User: What surface does this nanobody cover on its target, an exosome protein from the TACK group?

Target: MMKMEISFIVHATEDYDKILNALKNTLGVETRRFSRRDLSGHYGNPLIYCKINLDSRESNTVLTRIRDRLDPIDLQFLKQSIDEYYDRNSLYIRLDKQYLCKGQVKFVITDPIKIVVRNIKLDRLMKILFE

Starting nanobody: QVQLQESGGGLVQAGGSLRLSCAASGSLSLFSQLDWDRQAPGKQRELVATIITGRGGYYADSVKGRFTISRDNAKNTVYLQMNSLKPEDTAVYYCNAQPGGELRRLYDYWGQGTQVTVSS

In silico complex, binder last:
């Protein structure tokens, strides 16, 4: 059964609740179940590591919302280069925090909302995303 | 394609120490983040320690002060020094790396895991 993991880091300068609200409002994530782990650096400087695991039904809802809202350039690149994002029955995508807060979905490499969709065969994934 | 291989696990008595190694087949500079995760039987995988490029090492509260994450760029190896081990540290420990902007493959890179068992 398809599953999804969403994770991200909240830096001291960022608003934790704003990011969670963006995940709820844009992607339909039930954010009360996010696990939060406070991390500490050398001088006690804080980071927050957030993670949620979604079941098959929740995963399908979020994946569908991503598909419907993904920037067209990123969607085209994903289709053309799926093997760069997909490994061992899992899709890895990384979303921009700022765009998500605006209700938009756009890919980013640095400091992302990381999303891993697990236990999905490539043929099934391609149908969901591109058909 | 970069591969990761953990080593250094084993059986140790409570209060003991182990040093885990994660050897990469390519440069560590290709990654934006280098992690040690662990998974105990019947539990979800959890982040233990991370090096974020430009930020240094960060630790979960359960291991802070006992564990140290480090890297040796010349050897392309990430380490986890584990001191004052407790039975609750018993788990399979995984090395995980997230790609940086120079890597074409945008999925995570994982090692196979190394078992750490702490007896009382």

Expert: It covers two neighbouring patches. The binder's CDR2 lies along the target strand carrying L39, S40 and G41, near target L47. Its CDR3 covers target E84, Y85, D87 and Y92, along with the basic pair R94 and K114. Numbering is sequential along each chain and follows no antibody scheme. All structures and binding outcomes here are computer predictions, not measurements.

User: Taking the starting nanobody as the reference, what does G101I do?

Expert: The swap is predicted to be neutral. This CDR3 glycine only grazes target I109, whereas isoleucine rests against it. The added hydrophobic contact brings no evident benefit, so the reference stays.

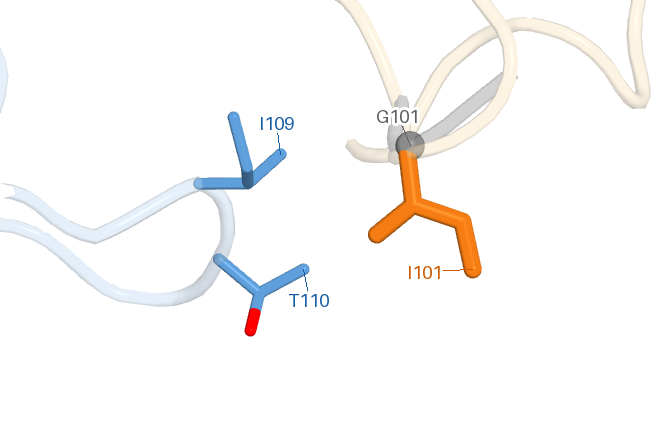
G101I beside target I109 and T110, with the old side chain gray, the new one orange and target residues blue. Each close-up shows one of several predicted models, with close polar atoms joined by dashes; a bond that most other predictions lack is treated as absent in the text.

User: What about P99A/R104Y in CDR3?

Expert: This mutant is expected to reduce affinity sharply and is dropped. Alanine replaces proline's packing against target R94 with a backbone hydrogen bond, and position 104 leaves target E84 for F107 and V108. Binder L106 loses its hold on target E84, Y85 and R94. That suggests a displaced loop, though either swap could be responsible.

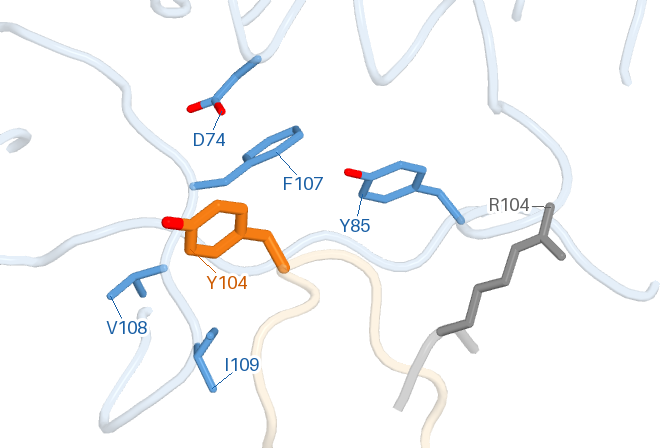
R104Y near target Y85, F107, V108 and I109, with the old binder laid onto the new pose.

User: How does G57A/L106W fare?

Expert: It is expected to enhance affinity and becomes the reference. In CDR3, tryptophan keeps leucine's backbone hydrogen bond to target E84 and spreads across E84, Y85, R94, F107, V108 and I109. In CDR2, alanine skims target S40 through H42, as glycine did. The large ring plausibly fills a partly hydrophobic patch better, but the two swaps are not tested separately.

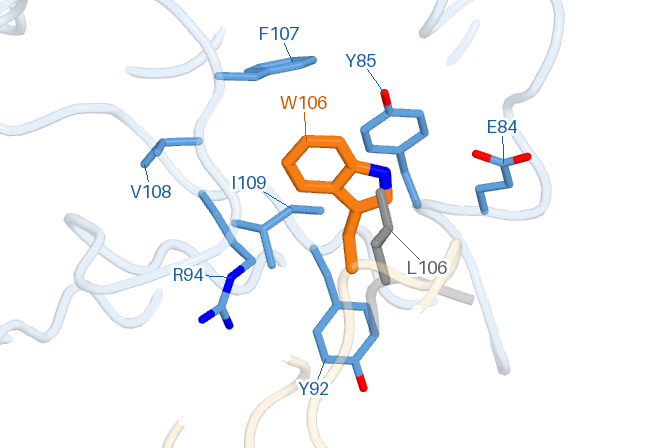
L106W among target E84, Y85, R94, F107, V108 and I109.

User: And L103G/Y107E on that background?

Expert: The pair is predicted to be deleterious and is not kept. Glycine gives up a faint CDR3 contact with target I109. Tyrosine 107 lies against target D87 and Y92; glutamate retains Y92 and forms a salt bridge with target R88, but puts a negative charge beside D87. Repulsion or a more flexible loop could explain the loss.

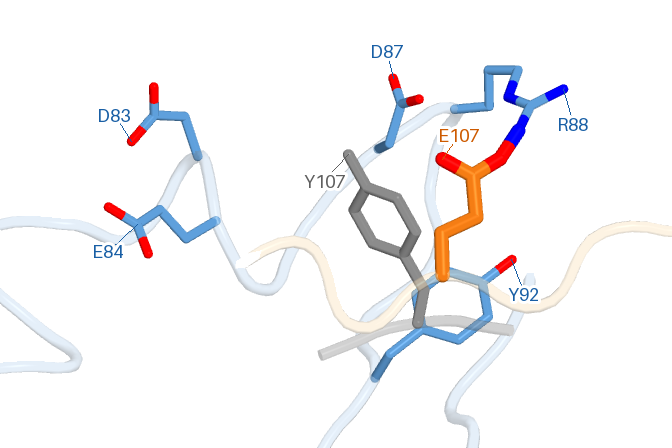
Y107E near target D87, R88 and Y92.

User: Does Y59F in CDR2 change anything?

Expert: Affinity is expected to stay about the same, so tyrosine remains. Both residues make a backbone-to-backbone hydrogen bond with target S40, which does not require the side-chain hydroxyl.

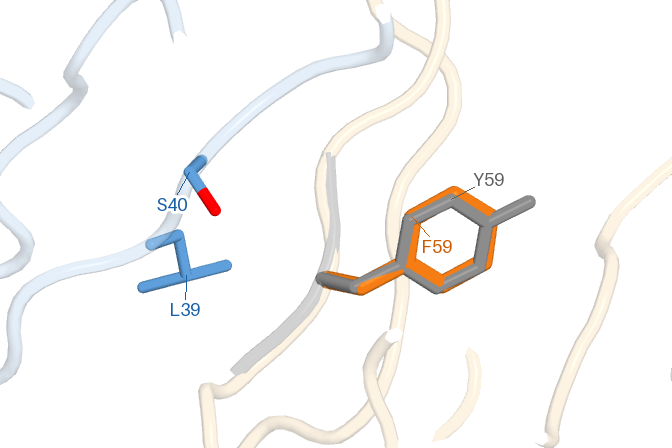
Y59F beside target L39 and S40.

User: What happens with R104K/D108P?

Expert: This CDR3 mutant is predicted to be strongly deleterious and is set aside. Lysine, like arginine, only brushes target E84. Proline touches target Y92 but gives up aspartate's salt bridges with target R94 and K114. Lost charge pairing is a plausible cause, as is proline's constraint on the backbone, although neither swap is isolated.

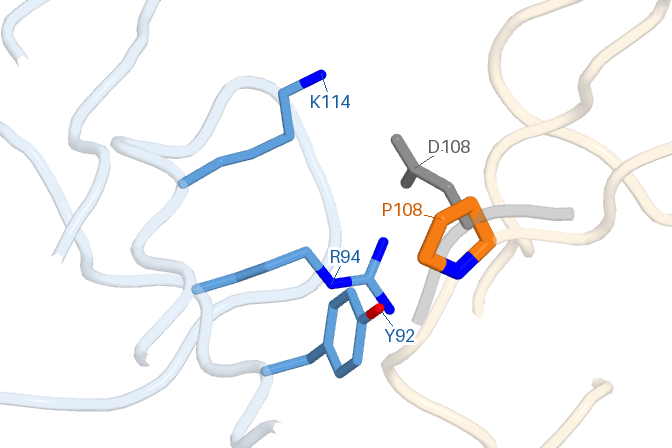
D108P near target Y92, R94 and K114.

User: How about the adjacent swaps R104Q/R105P?

Expert: They are expected to reduce affinity, leaving the reference unchanged. Both new residues sit more closely against target E84 than the arginines do, yet binder W106 loses contact with target R94 and F107, and binder L47 leaves target L39. A reshaped CDR3 may cost more than the local contacts return.

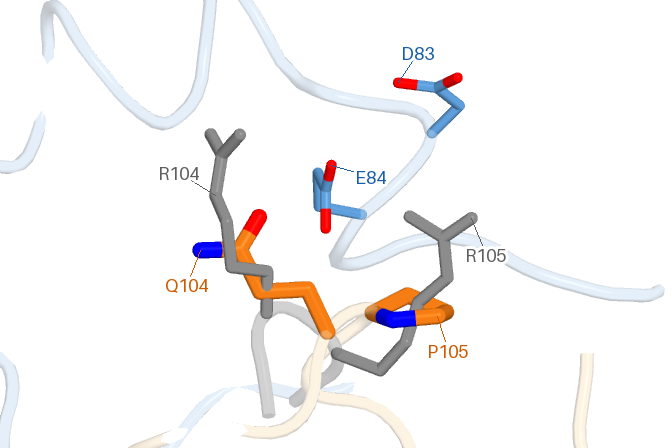
R104Q/R105P beside target D83 and E84.

User: What does R55N do in CDR2?

Expert: The prediction is neutral, and arginine stays. It lies against target H11 and hydrogen-bonds to it, while asparagine hardly reaches that far. This contact therefore seems to contribute little.

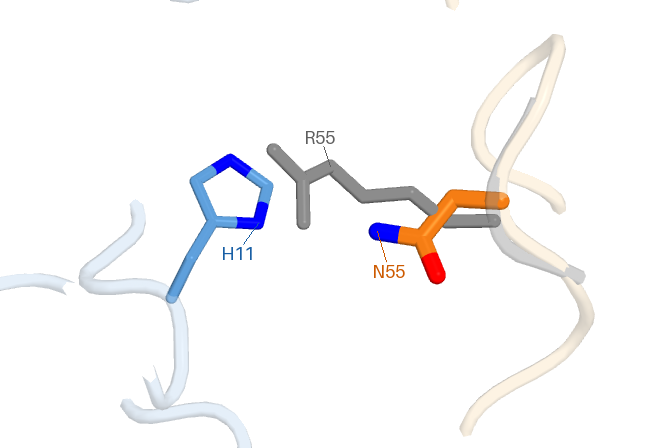
R55N beside target H11.

User: And Y107V?

Expert: It is also predicted to be neutral and is not adopted. Valine keeps contact with target Y92 but loses D87, which forms a salt bridge with binder R105 instead. Binder D108 gains contact with target Y92, while binder W106 loses some packing. These shifts may offset each other.

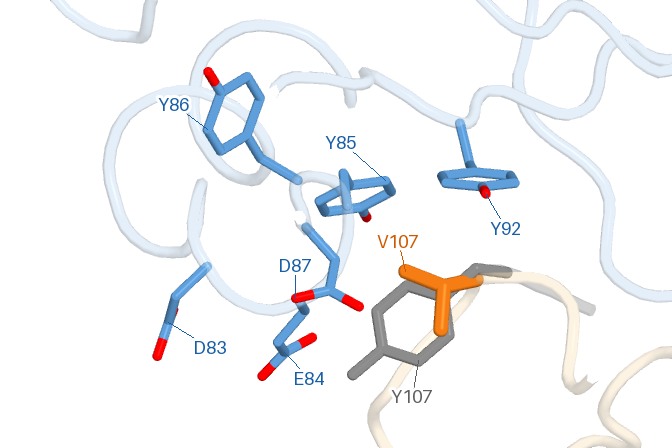
Y107V near target E84, D87 and Y92.

User: What is the outcome for Y58R/D108Q?

Expert: Affinity is expected to fall greatly, so the mutant is discarded. It cannot be placed reliably on the target, leaving its contacts unknown. In the reference, CDR2's Y58 covers target L39, S40, G41 and L47, and binder D108 pairs with target R94 and K114. Adding charge at a partly hydrophobic patch and removing it beside a basic one could both hurt.

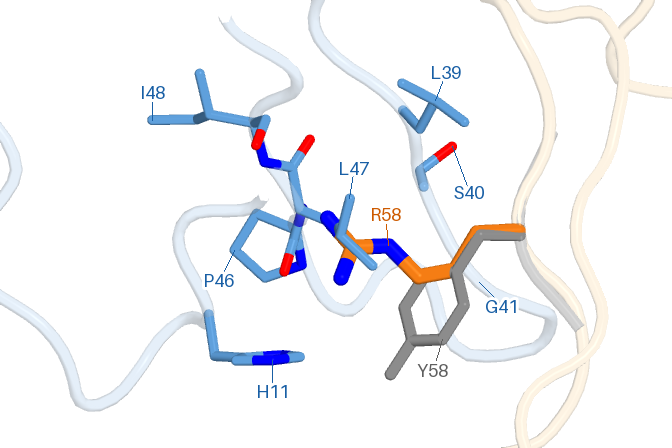
Y58R laid onto the earlier design's pose, near target L39, S40, G41 and L47.

User: How does Q98L in CDR3 compare?

Expert: No real change in affinity is predicted, and glutamine is retained. Its hydrogen bond to target R94 gives way to leucine packing against the same residue, while the backbone of binder P99 picks up a hydrogen bond to R94. Either arrangement appears acceptable.

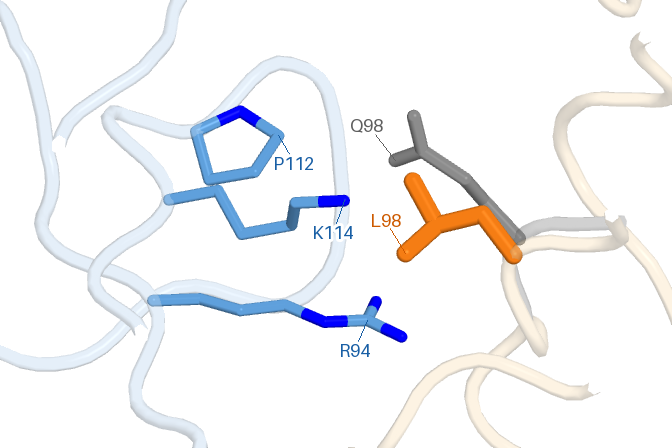
Q98L near target R94, P112 and K114.

User: What about Y107W?

Expert: This swap is predicted to be beneficial and joins G57A/L106W in the reference. Tryptophan meets the same target residues as tyrosine, D87 and Y92, and binder D108 loses its salt bridge to target R94. The broader ring may fit that surface better, but the contacts alone do not explain the gain.

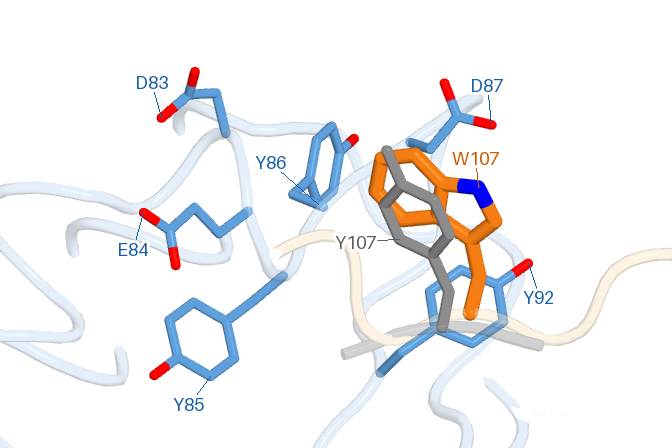
Y107W near target E84, D87 and Y92.

User: What follows from R55Y/Q98E?

Expert: The mutant is predicted to be neutral, so neither swap carries forward. Tyrosine stays against target H11 without arginine's hydrogen bond. Glutamate trades glutamine's hydrogen bond to target R94 for salt bridges with R94 and K114. The cost of stripping water from a charged group may cancel that attraction, or the swaps may balance out.

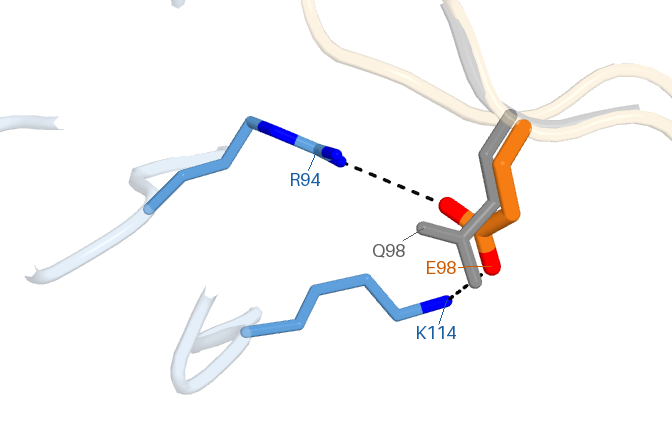
Q98E beside target R94 and K114.

User: And Y58H/W106F?

Expert: Together they are expected to reduce affinity, and the reference holds. Histidine preserves tyrosine's contacts, including the hydrogen bond to target N45. Phenylalanine keeps target E84, Y85 and I109 but no longer reaches R94. Either a smaller ring at 106 or a more polar one at 58 could account for the decline.

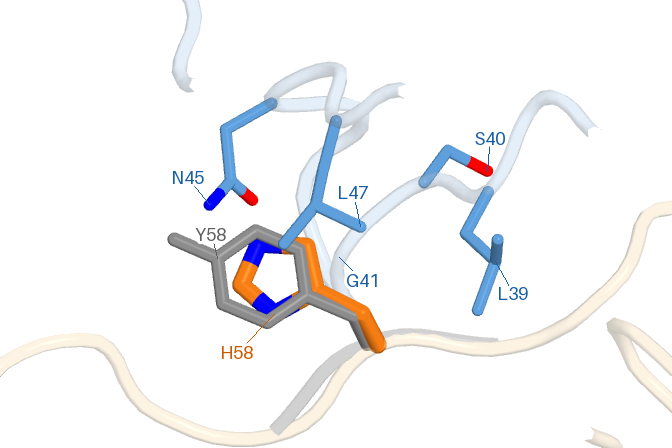
Y58H among target L39, S40, G41, N45 and L47.

User: What does R104N do alone?

Expert: It is expected to leave affinity about level and is not kept. In the current reference, arginine forms a salt bridge with target E84, which asparagine only grazes. That bridge seems dispensable, hinting that the earlier losses involving 104 may owe more to the accompanying swaps.

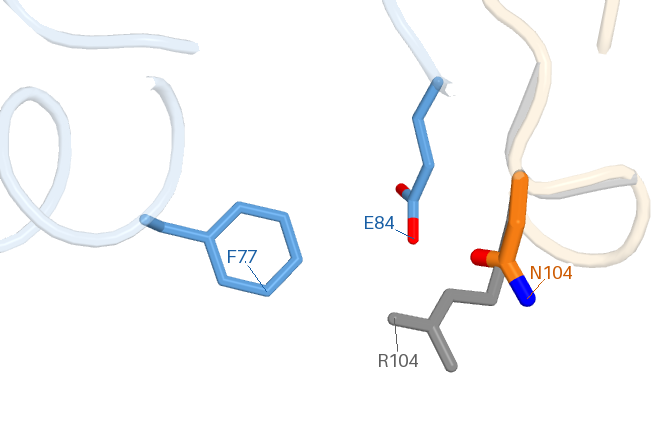
R104N near target F77 and E84.

User: How does Y58I/W107I fare?

Expert: The combination is predicted to be neutral, so the reference stands. Isoleucine 58 keeps target L39 and L47 but gives up S40, G41 and N45, while new backbone hydrogen bonds link binder A57 to target H42 and binder D61 to target D38. Isoleucine 107 still meets target D87 and Y92, though binder W106 loses target R94. Opposing effects could be hidden here.

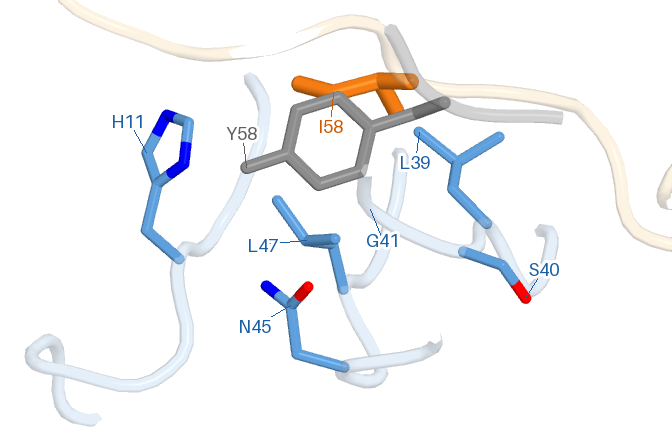
Y58I in the double mutant, near target L39, N45 and L47.

User: And Y58I by itself?

Expert: It is expected to enhance affinity and becomes the reference. Isoleucine again narrows tyrosine's contacts to target L39 and L47. Binder D61 gains the backbone bond to target D38, binder R55 forms a salt bridge with target D111, and binder S32 reaches target T110, while framework contacts with target R37 and Y49 disappear. A compact hydrophobic side chain may suit the two leucines and let the binder settle along the strand. The comparison also implies that W107I cancels this gain in the double mutant.

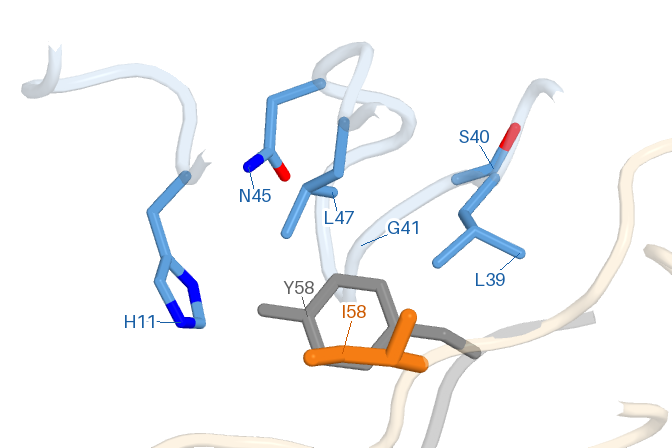
Y58I alone, near target L39, N45 and L47.

User: Which design comes out best overall?

Expert: The G57A/Y58I/L106W/Y107W mutant, which has a confidently modelled interface and is predicted to bind far better than the starting nanobody.

Its sequence: QVQLQESGGGLVQAGGSLRLSCAASGSLSLFSQLDWDRQAPGKQRELVATIITGRGAIYADSVKGRFTISRDNAKNTVYLQMNSLKPEDTAVYYCNAQPGGELRRWWDYWGQGTQVTVSS

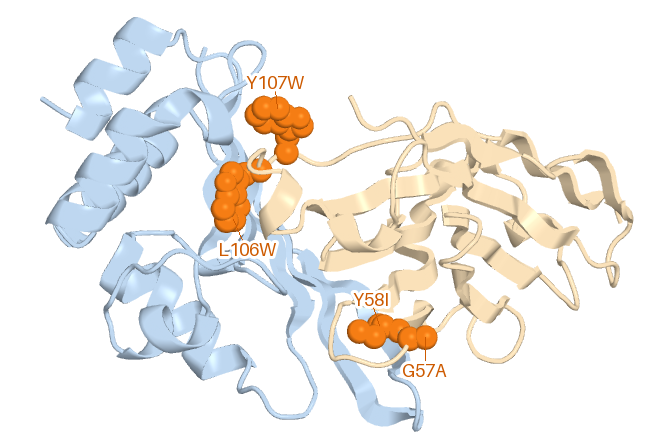
The final complex, with the target pale blue, the binder pale orange and the side chains of G57A/Y58I/L106W/Y107W as orange spheres.

User: So what does this target want from a binder?

Expert: In CDR3, the predictions favor tryptophan at binder 106, against target E84, Y85, R94 and I109, although that evidence comes from paired swaps. They also favor tryptophan at 107, against target D87 and Y92. Size alone does not explain that preference, since valine does about as well as tyrosine. Aspartate at binder 108, paired with target K114, looks worth keeping, as both double mutants that remove it fare far worse.

In CDR2, they favor isoleucine at 58 against target L39 and L47, flanked by backbone hydrogen bonds from binder 57, 59 and framework 61 to target H42, S40 and D38. Binder positions 55, 59, 98, 101 and 104 each tolerate at least one swap, and extra contacts there do not reliably help.

With the caveat that each comes from a double mutant, the predictions argue against an acidic residue at 107 beside target D87, arginine or histidine at 58, a smaller ring at 106, and adding or removing prolines in CDR3.